# Fitting a minibinder to a SLAP domain

How can a small protein cover a surface that mixes greasy side chains, charged groups and exposed backbone? Burying hydrocarbon is usually favourable, but polar groups that lose their water need new partners. A 65-residue minibinder faces this problem on the helices and strands of its target, a SLAP domain-containing protein from Bacillaceae. Every structure and outcome here comes from computed predictions, not from measurements of affinity.

Target sequence: MQKLLYEPTWDKALSDKDRTLINRVFLETKASTNNKIEFSKIREAFNHKGELLVMVLIHNSTKVEFVFKEEMLHYVENDIVIAAHVFTLPSLISEPGTSMPWTFIFPVETLRSMPALNNGKLEFAIN

Starting binder: KKFKDVVVGRYLLKDKKKMSELASFAYHFYKQNGIDDFIFMDNGKRYRAVVEGDEVVLMEIVEVQ

Predicted starting complex, target first:
């Protein structure tokens, strides 16, 4: 059964409102058990440095651990790739049968155009 | 064009239950990433959130004139 997990520092930082929203997204999307790594977008933002922040649930419905190693991710709005960046996150382990929240940060130089921050999604780049 | 930041909410960090949904996410980004000043869109409106001392300050960015 797919389980919602929090990385320990997230678990200490989250408010009840954050947990409610994240749990709602989890319940709405967890039924998609496709034996792969998938993302469900929670929220986008910019920081003061012009970096794009994309908060998602990382769904691992496979039977093995997943770790981001030189993984190209795309942030996409309306089928247009807005940002593309390679992520290596050795300390972030996605356990099998789990979903967990995470924020991916796209440096300003990886933006191809100004994001509208509307209906965006995160996906793996197609090889 | 000129813009200004209009405070729409100010919340103590110890009073998390009183935070609006937007302020709560701003505080979460701060705790997760150490980012204490950022801009985001919600329902067509532009907001700025700043975490300063023991408060989250949520502002709407509005065009002047």
């Amino acid at each position: 059964m797919q389980k919602l997990l929090y990385e320990p520092t997230w678990d200490k930082a989250l408010s009840d409102k954050d947990r409610t929203l994240i749990n709602r997204v989890f319940l709405e999307t967890k039924a998609s058990t496709n034996n792969k790594i998938e993302f469900s977008k929670i929220r986008e933002a910019f920081n003061h440095k012009g970096e794009l922040l994309v908060m998602v649930l990382i769904h691992n419905s496979t039977k093995v651990e997943f770790v981001f190693k030189e993984e190209m991710l795309h942030y996409v709005e309306n089928d247009i790739v807005i940002a593309a960046h390679v992520f290596t996150l050795p300390s972030l382990i996605s356990e099998p049968g789990t979903s967990m929240p995470w924020t991916f940060i796209f440096p300003v130089e990886t933006l191809r155009s100004m994001p509208a921050l509307n209906n965006g999604k995160l996906e793996f780049a197609i090889n | 064009k000129k813009f200004k930041d209009v405070v729409v909410g100010r919340y103590l960090l110890k009073d998390k239950k009183k935070m609006s949904e937007l302020a709560s996410f701003a505080y979460h980004f701060y705790k997760q990433n150490g980012i204490d000043d950022f801009i985001f869109m919600d329902n067509g409106k532009r907001y700025r959130a700043v975490v300063e001392g023991d408060e989250v300050v949520l502002m709407e960015i509005v065009e002047v004139q």

Each step applies mutations to the working design, the best binder so far, and is judged against it.

## The binder's first helix and its neighbouring loops and strand

The starting binder has no reliable placement on the target, so its contacts are unknown. True or false: Phe29→Ile + Asp37→Gln changes predicted binding very little?

True. The variant ranks about the same and is no easier to place, so neither mutation is kept.

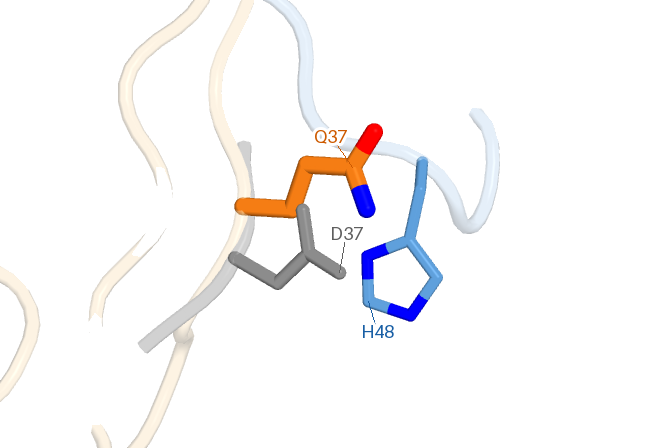
Binder Asp37→Gln with target His48, showing the old side chain in gray, the new one in orange and the target in blue. The close-ups each come from a single predicted structure, whose polar contacts are dashed; the discussion ignores those that don't recur across predictions.

Again with no contacts to go on, would you expect Lys16→Glu + Gln32→Lys to bind better or worse?

Far better, by prediction, and this becomes the working design. Binder Lys32 hydrogen-bonds to target Thr9 and rests against Trp10 and Ala13, which may suit its long hydrocarbon stem and polar tip. Binder Glu16 meets target Ser15, though near the like charge of Asp18. The credit cannot be divided between the two.

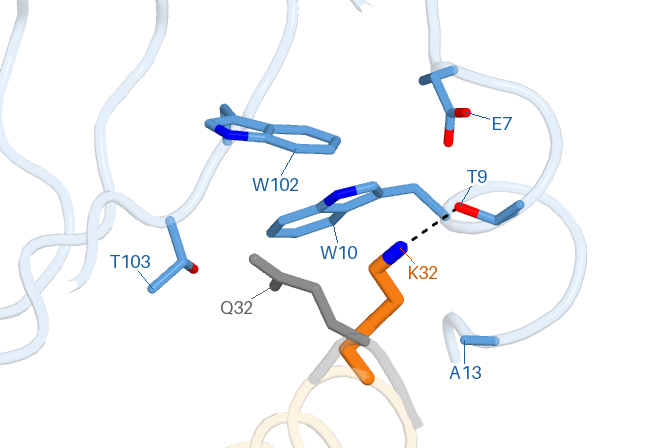
Binder Gln32→Lys with target Thr9, Trp10 and Ala13.

Binder Phe25 lies against target Leu21, Arg43 and Met55, and binder Ile35 against target Asn47 and Leu53. Is Phe25→Asp + Ile35→Arg worth synthesizing?

No, predicted binding is far worse, and the binder loses its defined position. Both mutations put charge where hydrophobic side chains meet the target, which is probably costly.

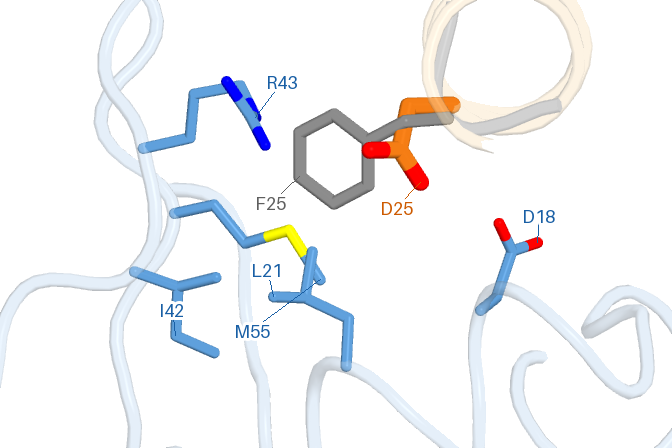
Binder Phe25→Asp, overlaid on the working design's pose, with target Leu21, Arg43 and Met55.

Binder Glu16 touches target Ser15, while Phe40, on the binder's second strand, covers target Arg43 and Ala45. True or false: Glu16→Gln + Phe40→Leu is predicted to bind less tightly?

True, by a wide margin, and no dependable complex emerges. Losing the broad aromatic face is a plausible cause, although this step alone cannot separate the mutations.

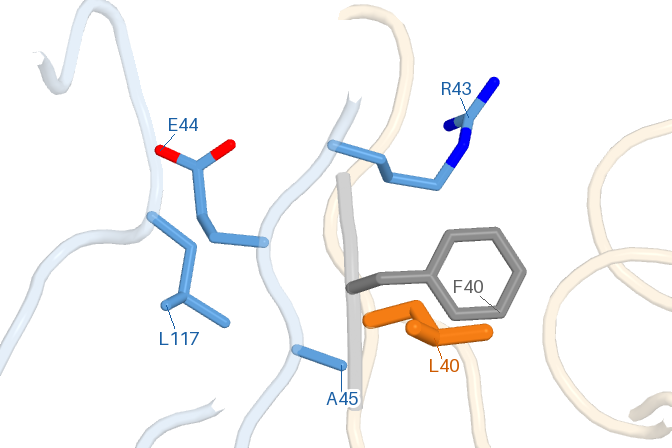
Binder Phe40→Leu with target Arg43, Glu44, Ala45 and Leu117.

In the binder's helix, Leu22 only grazes target Arg43, and Ala26 has no lasting contact. Would Leu22→Pro + Ala26→Met be expected to bind less well?

Yes, it ranks worse. Neither new residue holds a contact. The salt bridge from binder Glu21 to target Arg24 disappears, as do binder Phe25's contact with target Met55 and a backbone hydrogen bond from binder Lys17 to the target's own Lys17. Proline, lacking an amide hydrogen, may disturb the helix, or methionine may crowd it.

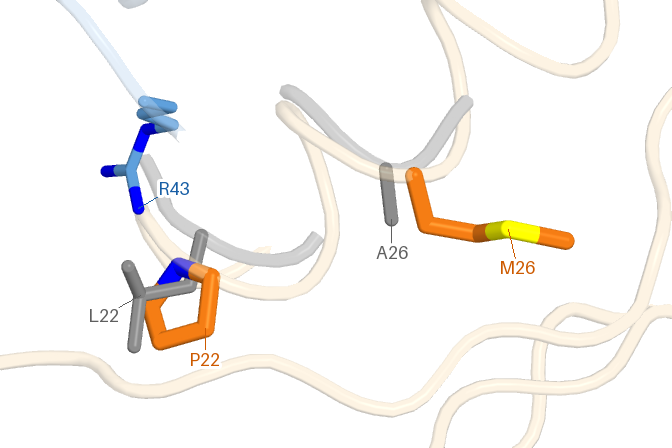
Binder Leu22→Pro + Ala26→Met with target Arg43.

Binder Phe29 sits on target Leu53, Met55 and Thr103, and binder Ile39 pairs its backbone with that of target Phe46. Is Phe29→Arg + Ile39→Glu favourable or unfavourable?

Strongly unfavourable in the prediction, with no trustworthy pose. Arginine probably suits that largely nonpolar patch poorly, and glutamate favours strands less than isoleucine does. Either could be responsible.

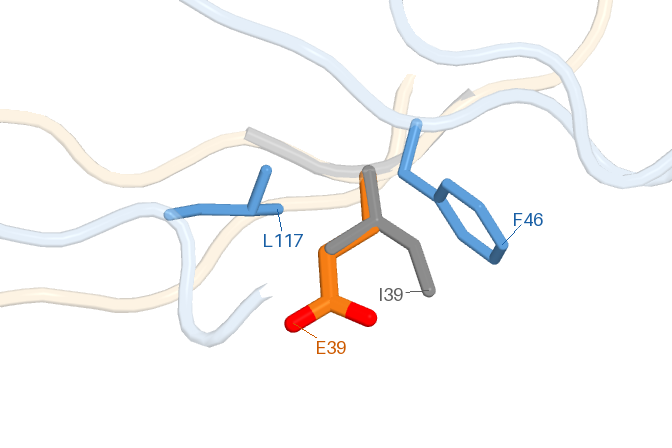
Binder Ile39→Glu, overlaid on the working design's pose, with target Phe46 and Leu117.

Met19, in a binder loop, makes a backbone hydrogen bond to target Lys17. True or false: Met19→Trp leaves predicted binding almost unchanged?

False, predicted binding deteriorates. That bond survives, but binder Lys17 and Lys31 lose their hydrogen bonds to target Lys17 and Ala13, respectively. The bulky ring may shift the loop and helix, so a mutation can matter even when its own contact persists.

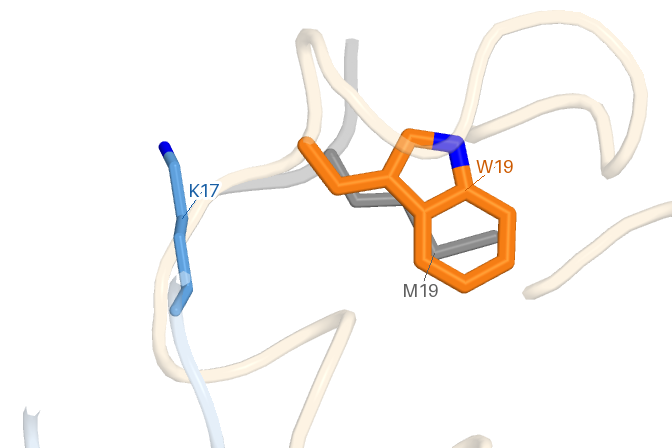
Binder Met19→Trp with target Lys17.

## Around target Trp10 and Leu53

Binder His28 leans from the helix onto target Trp10 and Leu14. Would His28→Phe be predicted to bind less well?

No, it is predicted to bind far better, and it joins the working design. Phe28 keeps both contacts and adds target Ala13, although binder Phe40 leaves target Arg43. This lone mutation earns the credit, probably because a nonpolar ring matches these hydrophobic neighbours better than polar imidazole does.

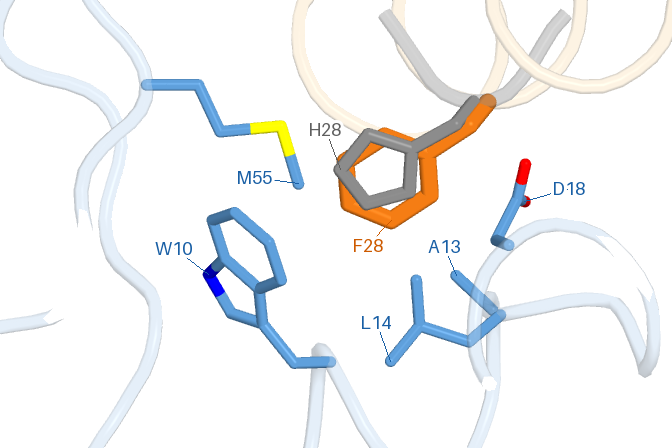
Binder His28→Phe with target Trp10, Ala13, Leu14, Asp18 and Met55.

Binder Phe28 now meets target Trp10, Ala13 and Leu14, while binder Phe38 meets target Ala45 and Asn47. Before ordering Phe28→Tyr + Phe38→Leu, should you expect better or worse binding?

Far worse, according to the prediction. Both positions keep their partners, and Leu38 adds target Leu53, but binder Asp37 loses a backbone hydrogen bond to target His48. The contacts hardly explain so large a drop. Burying tyrosine's hydroxyl or removing the ring at 38 might.

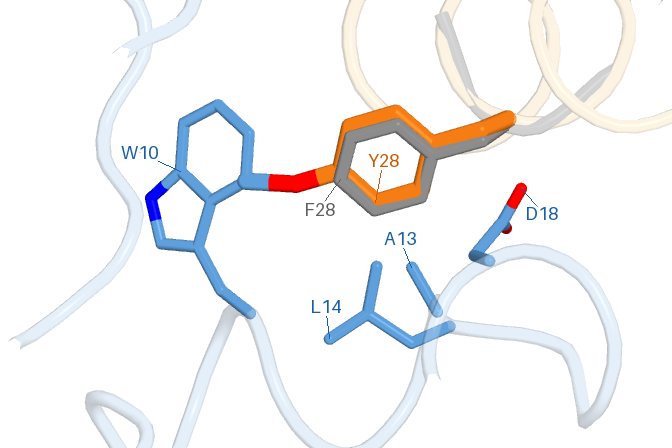
Binder Phe28→Tyr with target Trp10, Ala13, Leu14 and Asp18.

Ile35, in the loop after the binder's helix, touches target Leu53. Is Ile35→Asn worth making if you want tighter binding?

Probably not, as predicted binding looks unchanged, and Ile35 stays. Asn35 gives up target Leu53 and hydrogen-bonds to target Asn47. With other contacts both gained and lost, the exchange appears to break even.

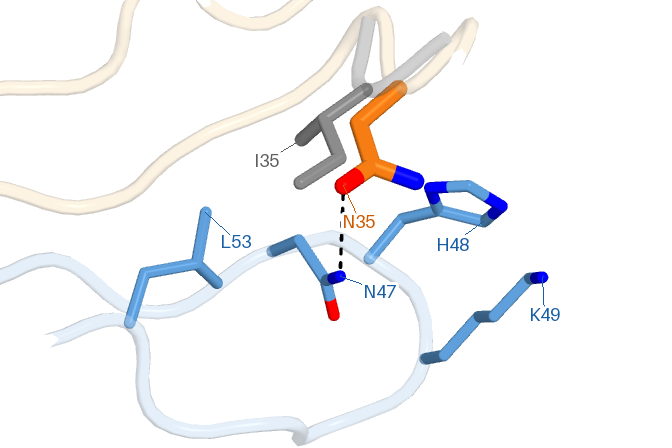
Binder Ile35→Asn with target Asn47, His48, Lys49 and Leu53.

Binder Phe29 still covers target Leu53, Met55 and Thr103, while binder Asn33 just brushes target Ile105. True or false: Phe29→Leu + Asn33→Tyr weakens predicted binding?

False, it is predicted to bind more tightly, and both mutations are carried forward. Leu29 only skims target Ala45 and Leu53, but Tyr33 lies against target Thr103 and Ile105 and hydrogen-bonds to the threonine. Tyrosine's reach may outweigh the packing lost at 29, though neither mutation is tested alone.

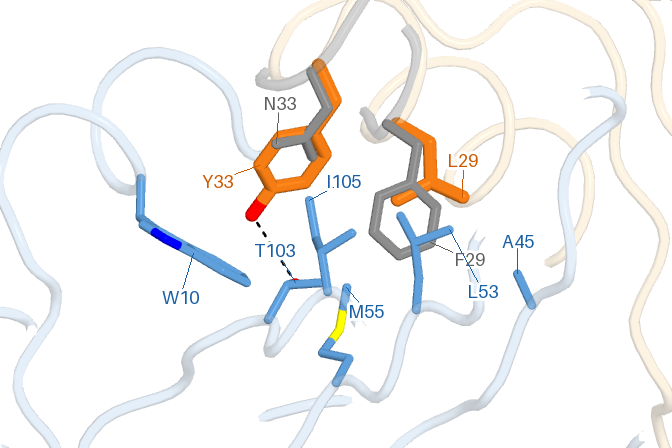
Binder Phe29→Leu + Asn33→Tyr with target Ala45, Leu53, Met55, Thr103 and Ile105.

Binder Ile35 remains against target Leu53. Would you expect Ile35→Met to bind less well?

No, about as well by prediction, and the working design stands. Met35 keeps the same partner, suggesting that one hydrophobic side chain can stand in for another here.

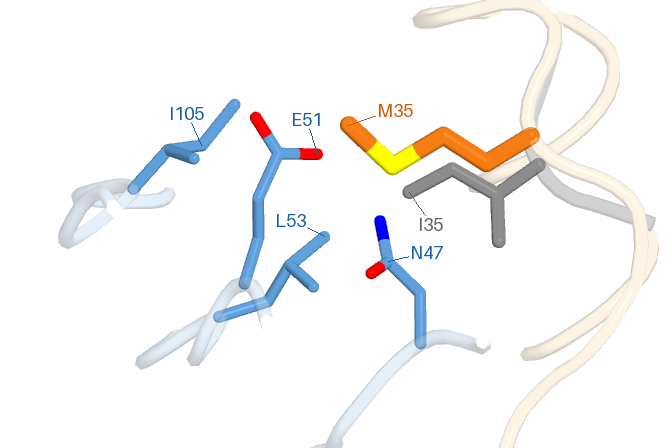
Binder Ile35→Met with target Asn47, Glu51, Leu53 and Ile105.

## The target's strand edge and helical face

Binder Phe28 now nestles among target Trp10, Ala13, Leu14 and Met55. Binder Ile39 shares a backbone hydrogen bond with target Phe46 and presses against it and Leu117. Does Phe28→Lys + Ile39→Met help or hinder?

It greatly hinders predicted binding, leaving the binder's position uncertain. A charge in the hydrophobic cluster is a likely cause, though losing the strand-favouring isoleucine could contribute.

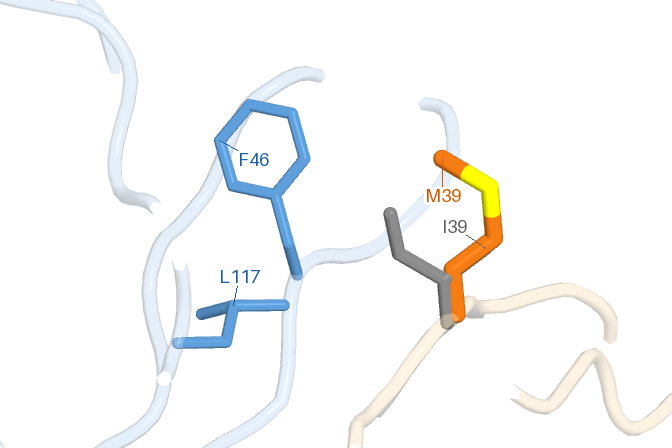
Binder Ile39→Met, overlaid on the working design's pose, with target Phe46 and Leu117.

Binder Glu16 rests on target Ser15, and binder Asp36 scarcely reaches target His48. True or false: Glu16→Gln + Asp36→Phe makes little difference to predicted binding?

True, and neither is kept. Gln16 loosens its contact with target Ser15, while Phe36 settles against target His48. Since Gln16 is tolerated here, Phe40→Leu looks the likelier cause of the earlier drop, though the backgrounds differ.

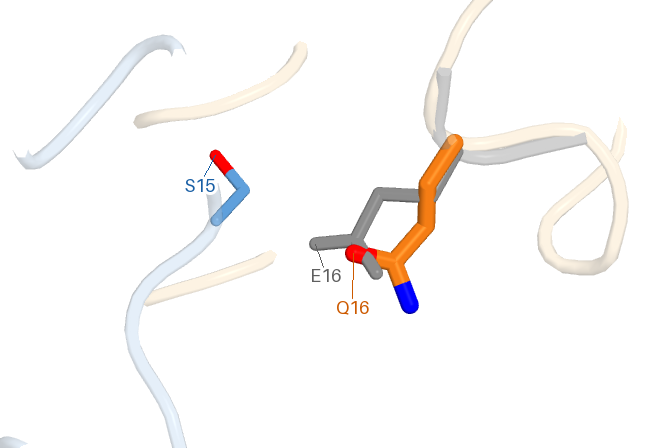
Binder Glu16→Gln with target Ser15.

With binder Phe28 still in its hydrophobic cluster and Asp36 at the fringe of target His48, would Phe28→Trp + Asp36→Ser be expected to bind better or worse?

Far worse, as computed. Trp28 retains target Trp10, Ala13 and Leu14 but loses Met55. Binder Ser36 holds no contact, and binder Tyr33 loses its hydrogen bond to target Thr103. The larger ring may displace the helix, although serine's part is unresolved.

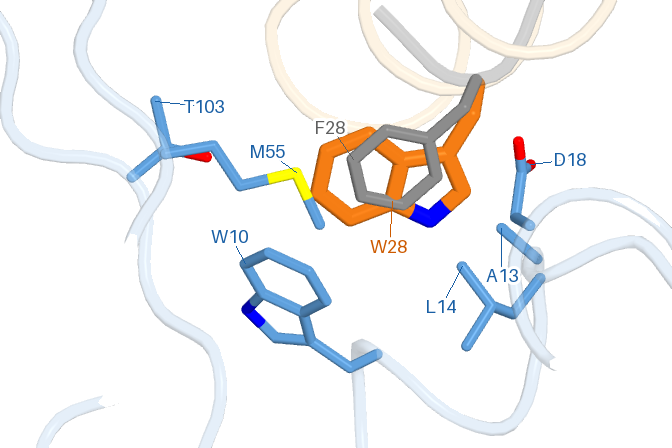
Binder Phe28→Trp with target Trp10, Ala13, Leu14, Met55 and Thr103.

Glu21, on the binder's helix, forms a salt bridge with target Arg24. Is Glu21→Asp worth synthesizing?

No, it is predicted to bind worse. Asp21 pairs with target Lys17 instead, and binder Lys17 and Met19 lose their backbone hydrogen bonds to that residue. The charge is unchanged, so reach probably matters, perhaps along with aspartate's weaker preference for helices.

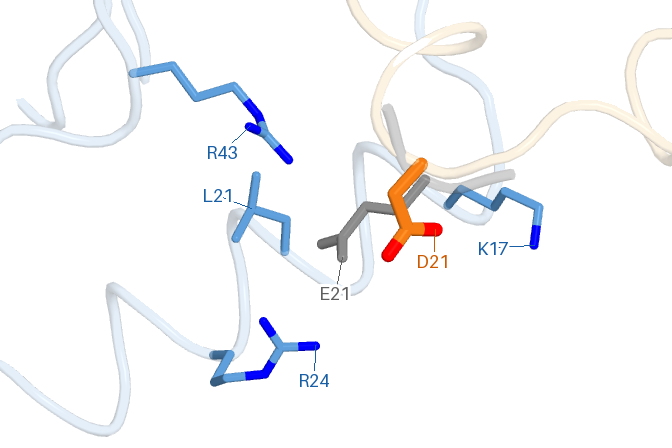
Binder Glu21→Asp with target Lys17, Leu21, Arg24 and Arg43.

## The whole interface

The best design in the series carries Lys16→Glu + His28→Phe + Phe29→Leu + Gln32→Lys + Asn33→Tyr. It ranks far above the start, and its interface is predicted with confidence.

Final binder: KKFKDVVVGRYLLKDEKKMSELASFAYFLYKKYGIDDFIFMDNGKRYRAVVEGDEVVLMEIVEVQ

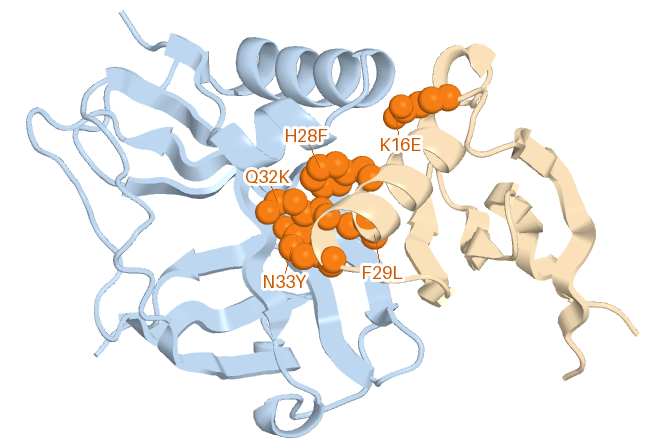
The final complex, with the target pale blue, the binder pale orange and side chains that differ from the start as orange spheres.

What does this target want? The predictions favour a binder helix with a nonpolar centre: Phe28 against target Trp10, Ala13, Leu14 and Met55, and Phe25 against target Arg43, Ala45 and Met55. Around it they favour long side chains with polar tips, with binder Glu21, Lys32 and Tyr33 reaching target Arg24, Thr9 and Thr103, respectively. The evidence is cleanest for Phe28 and Glu21, where single mutations isolate the effect.

Alongside the helix, they favour a strand whose backbone pairs with target His48 and Phe46 through binder positions 37 and 39, with hydrophobic Phe38, Ile39 and Phe40 retained. Binder loop positions 35 and 36 look more forgiving, and leucine serves at 29 when accompanied by Tyr33.

The predictions argue against tryptophan at binder position 19 and a shorter acid at 21. Paired mutations also caution against proline in the helix, tyrosine or tryptophan at 28, leucine in place of the strand's aromatic rings, and charge at the hydrophobic positions 25, 28, 29 and 39.